The target is a bacterial PqqD family protein: MRILKLSDNVSLKQYQEKYMLFDNLNGNIYKLNRLSYEILLLCDGKSTDEDIINNIINNFAVSTEKAAKDFDDIINTLLDKHYVLNII

The starting binder is a nanobody, numbered sequentially along its chain: QVQLVESGGGLVQAGGSLRLSCTASGYTSGINDMAWYRQAPGKERELVAAITYGGRTTYADSVKGRFTISRDNTKNTVSLQMDSLKPEDTAVYYCNAERNIAGYYIAELFWGQGTQVTVSS

Predicted structure:
């Protein structure tokens, strides 16, 4: 499938209950919900799509169908922006 | 990209009024929430008022009943009517906007450069 890695050109930050993604190249700032933050933490260059989806199911107590849909919505957007990379 | 341009700041006597305006320009598709924040010297930036695309408003306790936030979705403009101004309202006021880019999971944030409001006694 895919092996996902957070780009070296972005920074992922948490402050209290606020989750942020920074584009270090252009200065754009993004607010994340907890789910998207946790997904991006798992984009470690070693985990597959299925590894990350299974982690979401276990940690958020959601159905496989909802986890896969939420994952795809988030990841495809971030792949399009090159903030997440498929390294194979 | 999105640019936020603020106007309406200035010097006013206590008890007076000011109206701040902020217009979003550029690629504004997807902007949902707009807000005003303020920062006084030596203090953290604080939310003053926020308004959703649908018109739901939120106010800091310190400004309730004196300030009114409104927006024009066709012009991507947010305004803050500030009445009964007090010296403690003195601050730099910042316009903020959020654009959803992946449902409600991820929002891009935009900030204006700020406009000074000074309330003299």
């Amino acid at each position: 499938m895919r092996i996902l890695k957070l780009s070296d050109n972005v920074s992922l930050k948490q402050y209290q209950e606020k989750y942020m993604l920074f584009d270090n190249l252009n200065g754009n700032i993004y607010k994340l919900n907890r789910l998207s933050y946790e997904i991006l933490l798992l984009c470690d260059g070693k985990s597959t799509d299925e590894d990350i989806i299974n982690n979401i199911i276990n940690n958020f107590a959601v159905s496989t169908e909802k986890a896969a849909k939420d994952f795809d919505d988030i990841i495809n957007t971030l792949l399009d922006k090159h903030y997440v990379l498929n390294i194979i | 990209q999105v640019q936020l341009v603020e106007s309406g700041g200035g010097l006013v006597q206590a008890g007076g009024s000011l109206r701040l305006s902020c217009t979003a320009s550029g690629y504004t598709s997807g902007i949902n929430d707009m807000a005003w924040y303020r920062q006084a010297p030596g203090k953290e930036r604080e939310l003053v008022a926020a308004i959703t695309y649908g018109g739901r408003t939120t106010y800091a306790d310190s400004v309730k009943g004196r300030f009114t936030i409104s927006r024009d979705n066709t012009k991507n403009t947010v305004s803050l009517q500030m009445d009964s101004l007090k010296p403690e309202d003195t601050a730099v006021y910042y316009c903020n906007a959020e654009r959803n880019i992946a449902g409600y999971y991820i929002a891009e944030l935009f900030w204006g450069q700020g406009t000074q409001v000074t309330v003299s006694s």

All structures and binding outcomes here are computed predictions, and none comes from an experiment.

The first candidate carries I106L, in the binder's CDR3, where the isoleucine rests against the target's Y30, L32 and L78. The model predicts greatly impaired binding, so the starting sequence remains the working design. Leucine keeps Y30 and L32 but trades L78 for I74, and neighbouring contacts shift, with binder I101 leaving target T77. Since the two side chains are equal in size and similarly hydrophobic, the likely problem is where the chain branches.

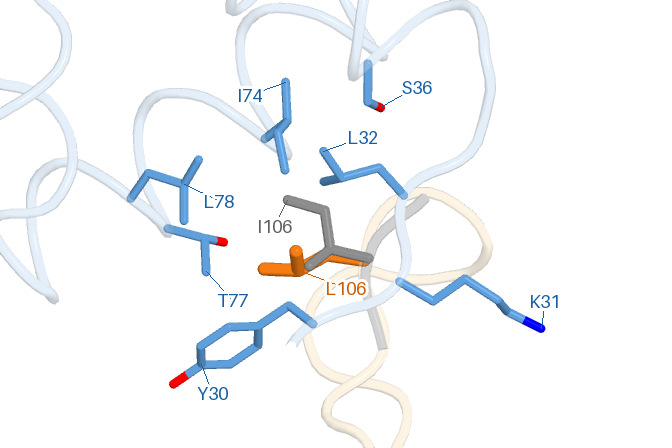
I106L beside target Y30, L32, I74 and L78, with the old side chain gray, the new one orange and target residues blue. These views use one predicted model apiece and draw its polar contacts as dashes; only those that persist from model to model count as bonds in the text.

Next come I101V and E108P together, both in CDR3. I101 lies against the target's Y30, T77 and K81, while E108 hydrogen-bonds to target N28 and leans on Y30. Binding is expected to fall far below that of the working design. The complex cannot be placed reliably, so there are no new contacts to read. Proline could distort the stretch where binder residues 107 and 109 pair with a target strand, but the shorter valine may also contribute.

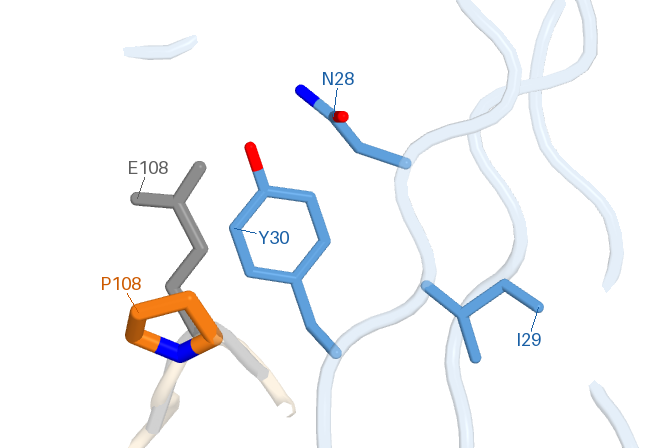
E108P with target N28, I29 and Y30.

I106T puts a threonine in place of the isoleucine that meets target Y30, L32 and L78. In the prediction, this candidate underperforms the working design by a wide margin, and no dependable bound arrangement emerges. Threonine preserves the branch at the beta carbon but is shorter and carries a hydroxyl, which probably suits this hydrophobic patch poorly.

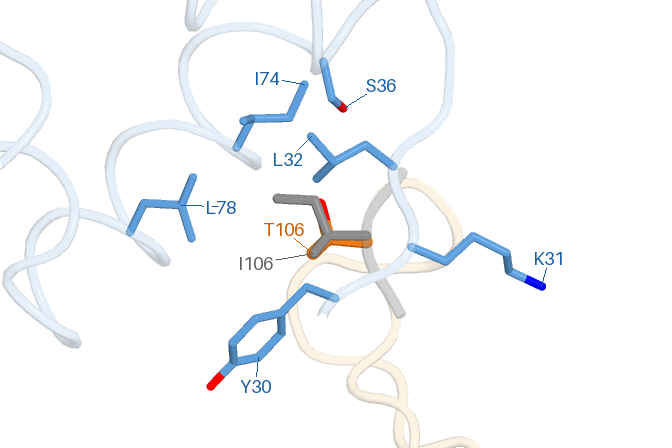
I106T among target Y30, L32, I74 and L78.

Y105H changes a CDR3 tyrosine whose backbone hydrogen-bonds to the target's N33 and S36. The tyrosine also bonds to target D70 and lies against N33, L35, D70 and I74. The model predicts improved binding, and this becomes the working design. Histidine retains those hydrogen bonds, gives up the L35 contact and adds another hydrogen bond to N33. A smaller ring with two nitrogens seems better matched to the polar pair of N33 and D70, while still reaching I74.

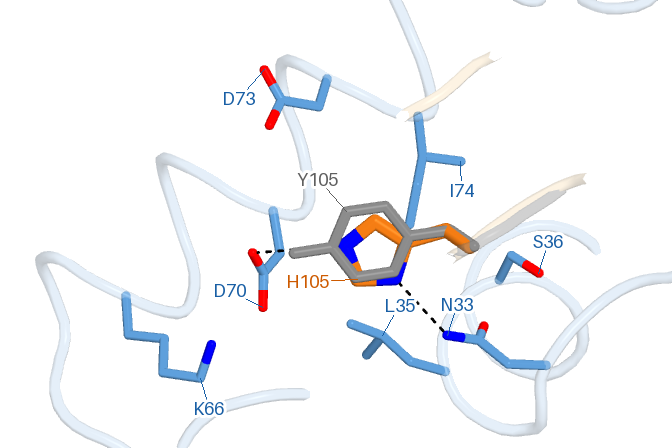
Y105H with target N33, L35, S36, D70 and I74.

On that background, A107I and L109V alter the two CDR3 residues that pair backbone to backbone with the target strand. A107 bonds to target K31, and L109 bonds to I29 while resting against I29 and K31. Binding is expected to increase, and both mutations join Y105H in the working design. The backbone bonds survive, valine keeps leucine's partners, and I107 now lies against K31, plausibly covering the aliphatic part of the lysine. Elsewhere, binder E108 gains a salt bridge to target K81 and A102 reaches target I74, while I101 loses its K81 contact and a backbone bond to T77. Neither mutation can be credited alone.

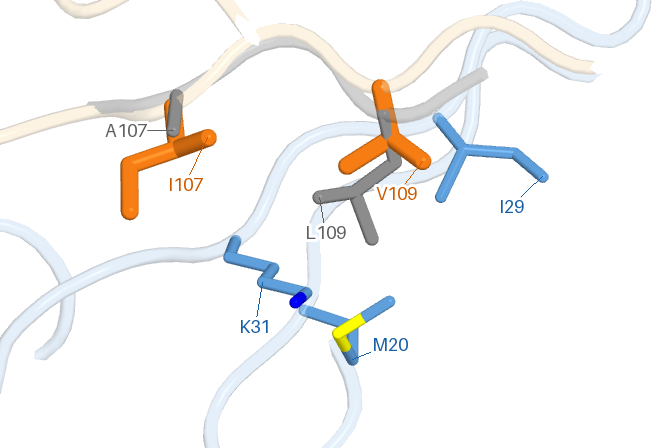
A107I and L109V with target M20, I29 and K31.

The next candidate combines N32D in CDR1 with E108R. Binder N32 has no persistent contact with the target, whereas E108 touches Y30 and pairs with K81. The computed result falls short of the working design. D32 makes no steady contact either. R108 hydrogen-bonds to target N28 and keeps Y30, but the salt bridge is gone and binder I101 slips off T77. Reversing the charge near a lysine is the likelier cause, though N32D is not tested separately.

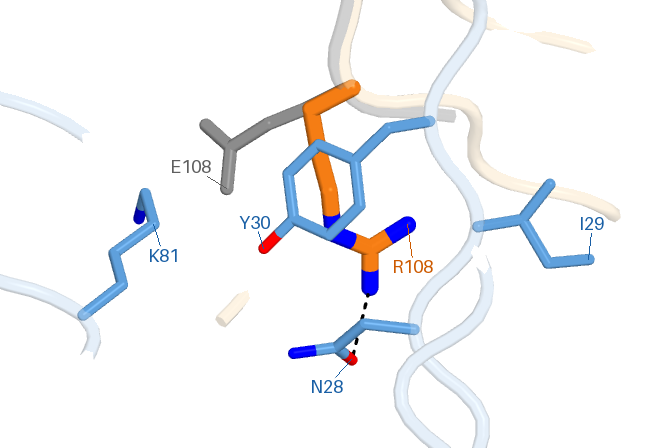
E108R with target N28, Y30 and K81.

A102G and G103L change adjacent CDR3 residues facing a target helix: A102 sits against I74 and T77, and G103 only grazes D73. Modelled binding is severely impaired. L103 gains contact and a backbone hydrogen bond with D73, but G102 hardly reaches the helix. Despite a few added contacts elsewhere, binder H105 loses target S36 and I74, and E108 loses its salt bridge. Moving the glycine and adding bulk may reshape the loop, disturbing interactions several residues away.

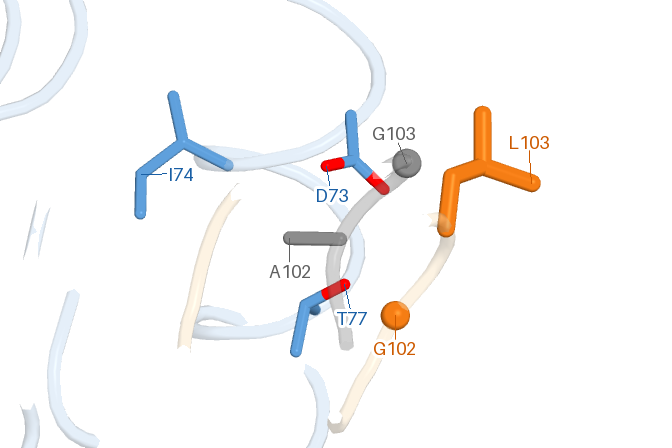
A102G and G103L beside target D73, I74 and T77.

R56T, at a CDR2 position with no lasting target contact, is now paired with E108R, again replacing the glutamate that meets target Y30 and K81. Binding is expected to decrease relative to the working design. T56 stays uninvolved, and R108 once more takes up N28 and keeps Y30 at the cost of the K81 salt bridge. Two similar outcomes with different companion mutations point to the arginine, and suggest that its hydrogen bond does not make up for the lost charge pair.

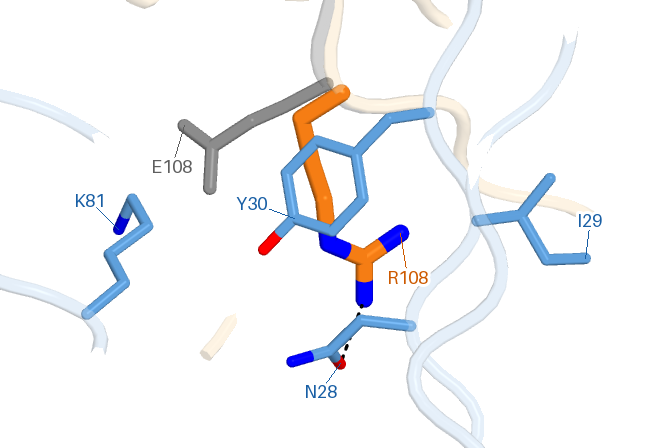
E108R alongside target N28, I29, Y30 and K81.

G103N gives a side chain to the glycine that brushes target D73. This candidate roughly matches the working design in predicted binding and is not carried forward. The asparagine lies against D73 and hydrogen-bonds to it, while binder A102 loses target I74. The two effects may cancel, or the new bond may be worth little because both partners could otherwise bond to water.

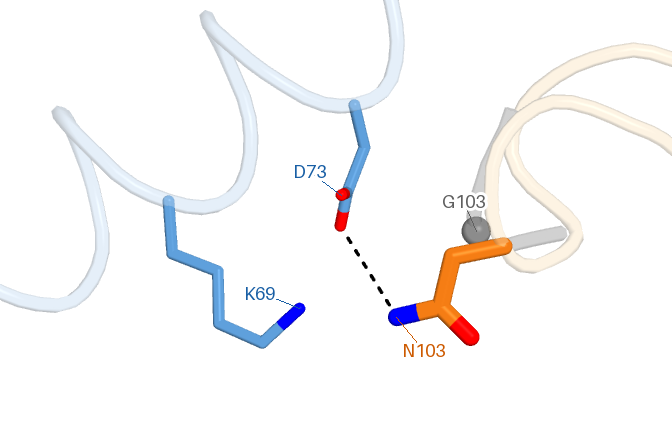
G103N with target K69 and D73.

V109N replaces the valine that pairs with the backbone of target I29 and nestles against I29 and K31. The model returns sharply impaired binding. Asparagine makes only glancing contact with either residue, and the backbone hydrogen bond disappears. Valine is hydrophobic and favors an extended strand, whereas asparagine is polar and less inclined to that shape, so the side chain here probably helps hold the backbone pairing in place.

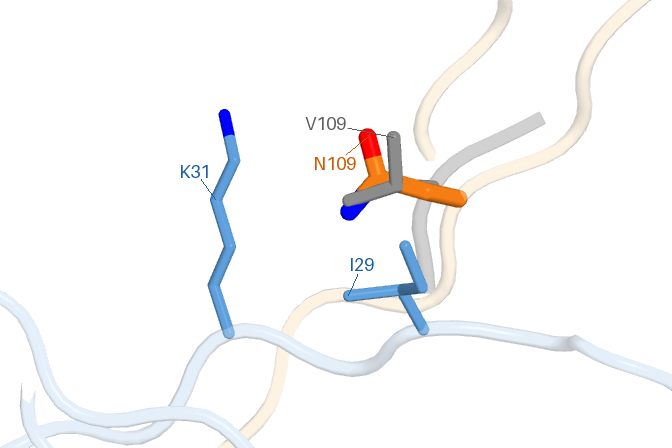
V109N with target I29 and K31.

H105I exchanges the histidine that hydrogen-bonds to target N33, S36 and D70 and also touches I74. Binding is expected to drop far below that of the working design. Isoleucine still contacts D70 and I74 but makes none of the hydrogen bonds, even those that use the backbone. The A102 contact with target I74 and the E108 salt bridge go too. Tyrosine and histidine both offer a flat ring with a polar group, and hydrophobic bulk is apparently no substitute.

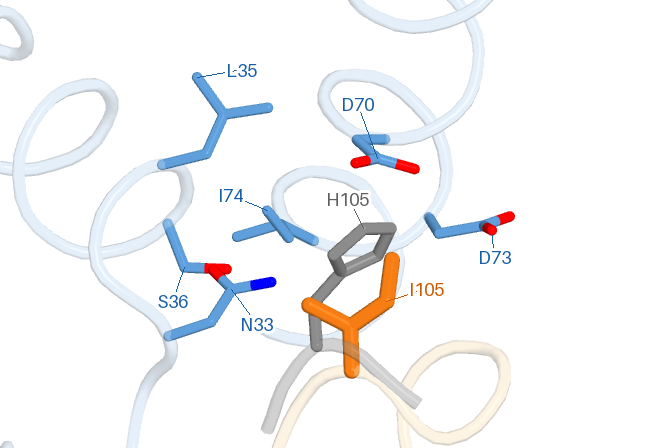
H105I among target N33, S36, D70 and I74.

I101E and G103S come as a pair, changing the isoleucine that rests on target Y30 and T77 and the glycine that skims D73. The prediction places this candidate behind the working design. E101 forms a salt bridge with target K81 and S103 hydrogen-bonds to D73, but the isoleucine's contacts are lost. Since a polar residue at 103 is tolerated in G103N, the lost hydrophobic contact at 101 is the more plausible cause, particularly as K81 already has a partner in binder E108.

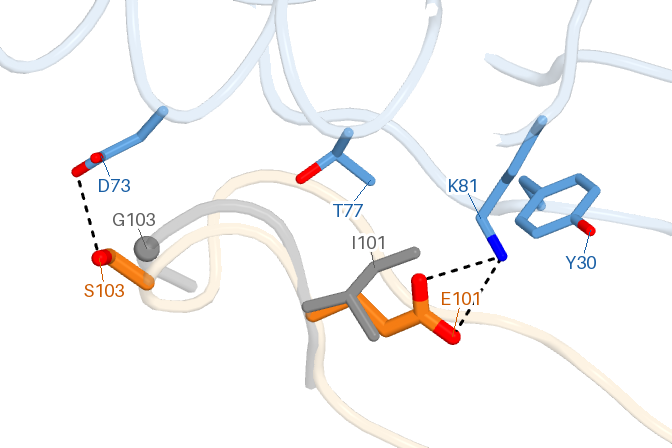
I101E and G103S with target Y30, D73, T77 and K81.

A102T and V109I each enlarge a side chain a little, the alanine against target I74 and T77 and the valine against I29 and K31. The model predicts impaired binding. I109 reproduces the valine's contacts, while T102 touches D73 and I74 and hydrogen-bonds to T77. However, binder I101 comes away from Y30 and T77, and H105 loses its bond to D70. Threonine may crowd the loop away from the helix, although an effect of I109 cannot be excluded.

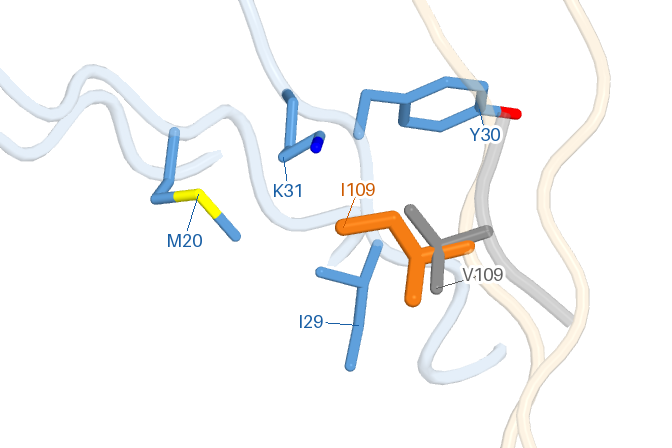
V109I with target M20, I29, Y30 and K31.

Y104M and I106S alter a CDR3 tyrosine that scarcely reaches target N33 and the isoleucine seated on Y30, L32 and L78. Binding is expected to decrease steeply, and the model finds no trustworthy placement for the binder. The result resembles that of I106T, so a small polar residue at 106 is probably enough to explain it. The methionine's part remains unknown.

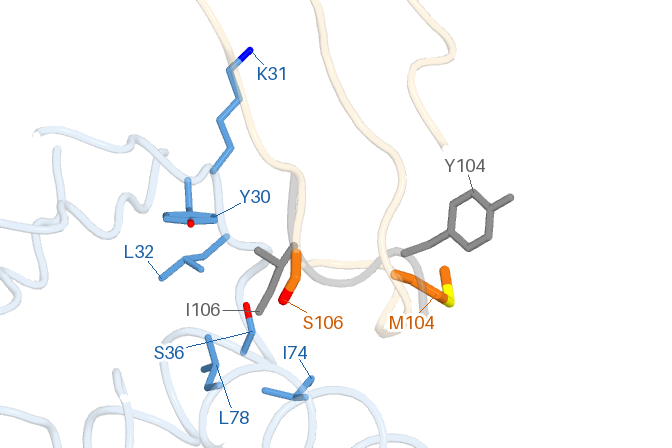
Y104M and I106S laid onto the working design's pose, with target Y30, L32, I74 and L78.

I106F puts an aromatic ring where the isoleucine meets target Y30, L32 and L78. In computed binding it trails the working design by a long way. Phenylalanine keeps all of those partners and adds S36 and I74, yet binder I101 loses T77 and A102 loses I74. The ring may be too large, making contacts of its own while levering its neighbours off the helix.

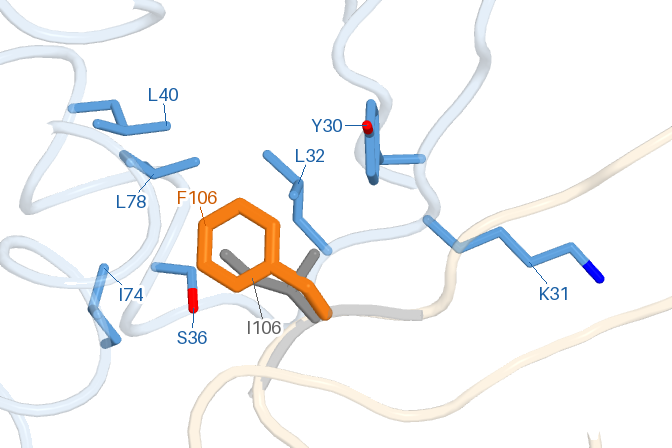
I106F among target Y30, L32, S36, I74 and L78.

Y104F removes the hydroxyl from the tyrosine that lightly brushes target N33. The model predicts essentially unaltered binding, and the working design keeps its tyrosine. Phenylalanine makes the same marginal contact, which suggests that the hydroxyl contributes little.

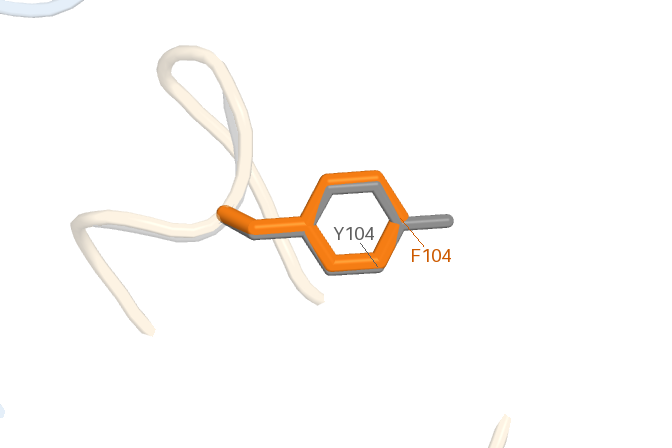
Y104F, with no target residue close enough to be drawn.

The best design overall carries Y105H, A107I and L109V, and is predicted to bind far better than the start, with a confidently modelled interface: QVQLVESGGGLVQAGGSLRLSCTASGYTSGINDMAWYRQAPGKERELVAAITYGGRTTYADSVKGRFTISRDNTKNTVSLQMDSLKPEDTAVYYCNAERNIAGYHIIEVFWGQGTQVTVSS

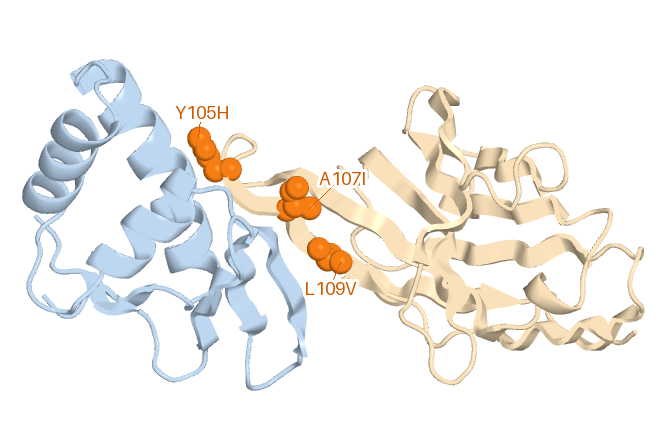
The whole final complex, with the target pale blue, the binder pale orange and the side chains of Y105H, A107I and L109V as orange spheres.

Against this target, the predictions favor a CDR3 that pairs with the strand at I29 and K31 while reaching across to the helix bearing I74, T77 and L78. Binder positions 107 and 109 supply the backbone pairing and do best with isoleucine and valine together. Position 106 wants isoleucine against target Y30, L32 and L78, since smaller polar, larger and differently branched replacements all fare far worse. Position 105 favors a hydrogen-bonding ring, histidine ahead of tyrosine, facing target N33 and D70. A hydrophobic I101 and a small A102 appear to suit the helix, and the binder's acidic E98 and E108 pair with the target's K31 and K81.

The predictions argue against asparagine at 109 and isoleucine at 105 and, less directly, against arginine or proline at 108, a charge at 101 and extra bulk at 102. Positions 103 and 104 tolerate modest changes without benefit. Added contacts tend to bring no predicted gain when they displace existing ones, so each mutation is best judged by what happens to the whole loop.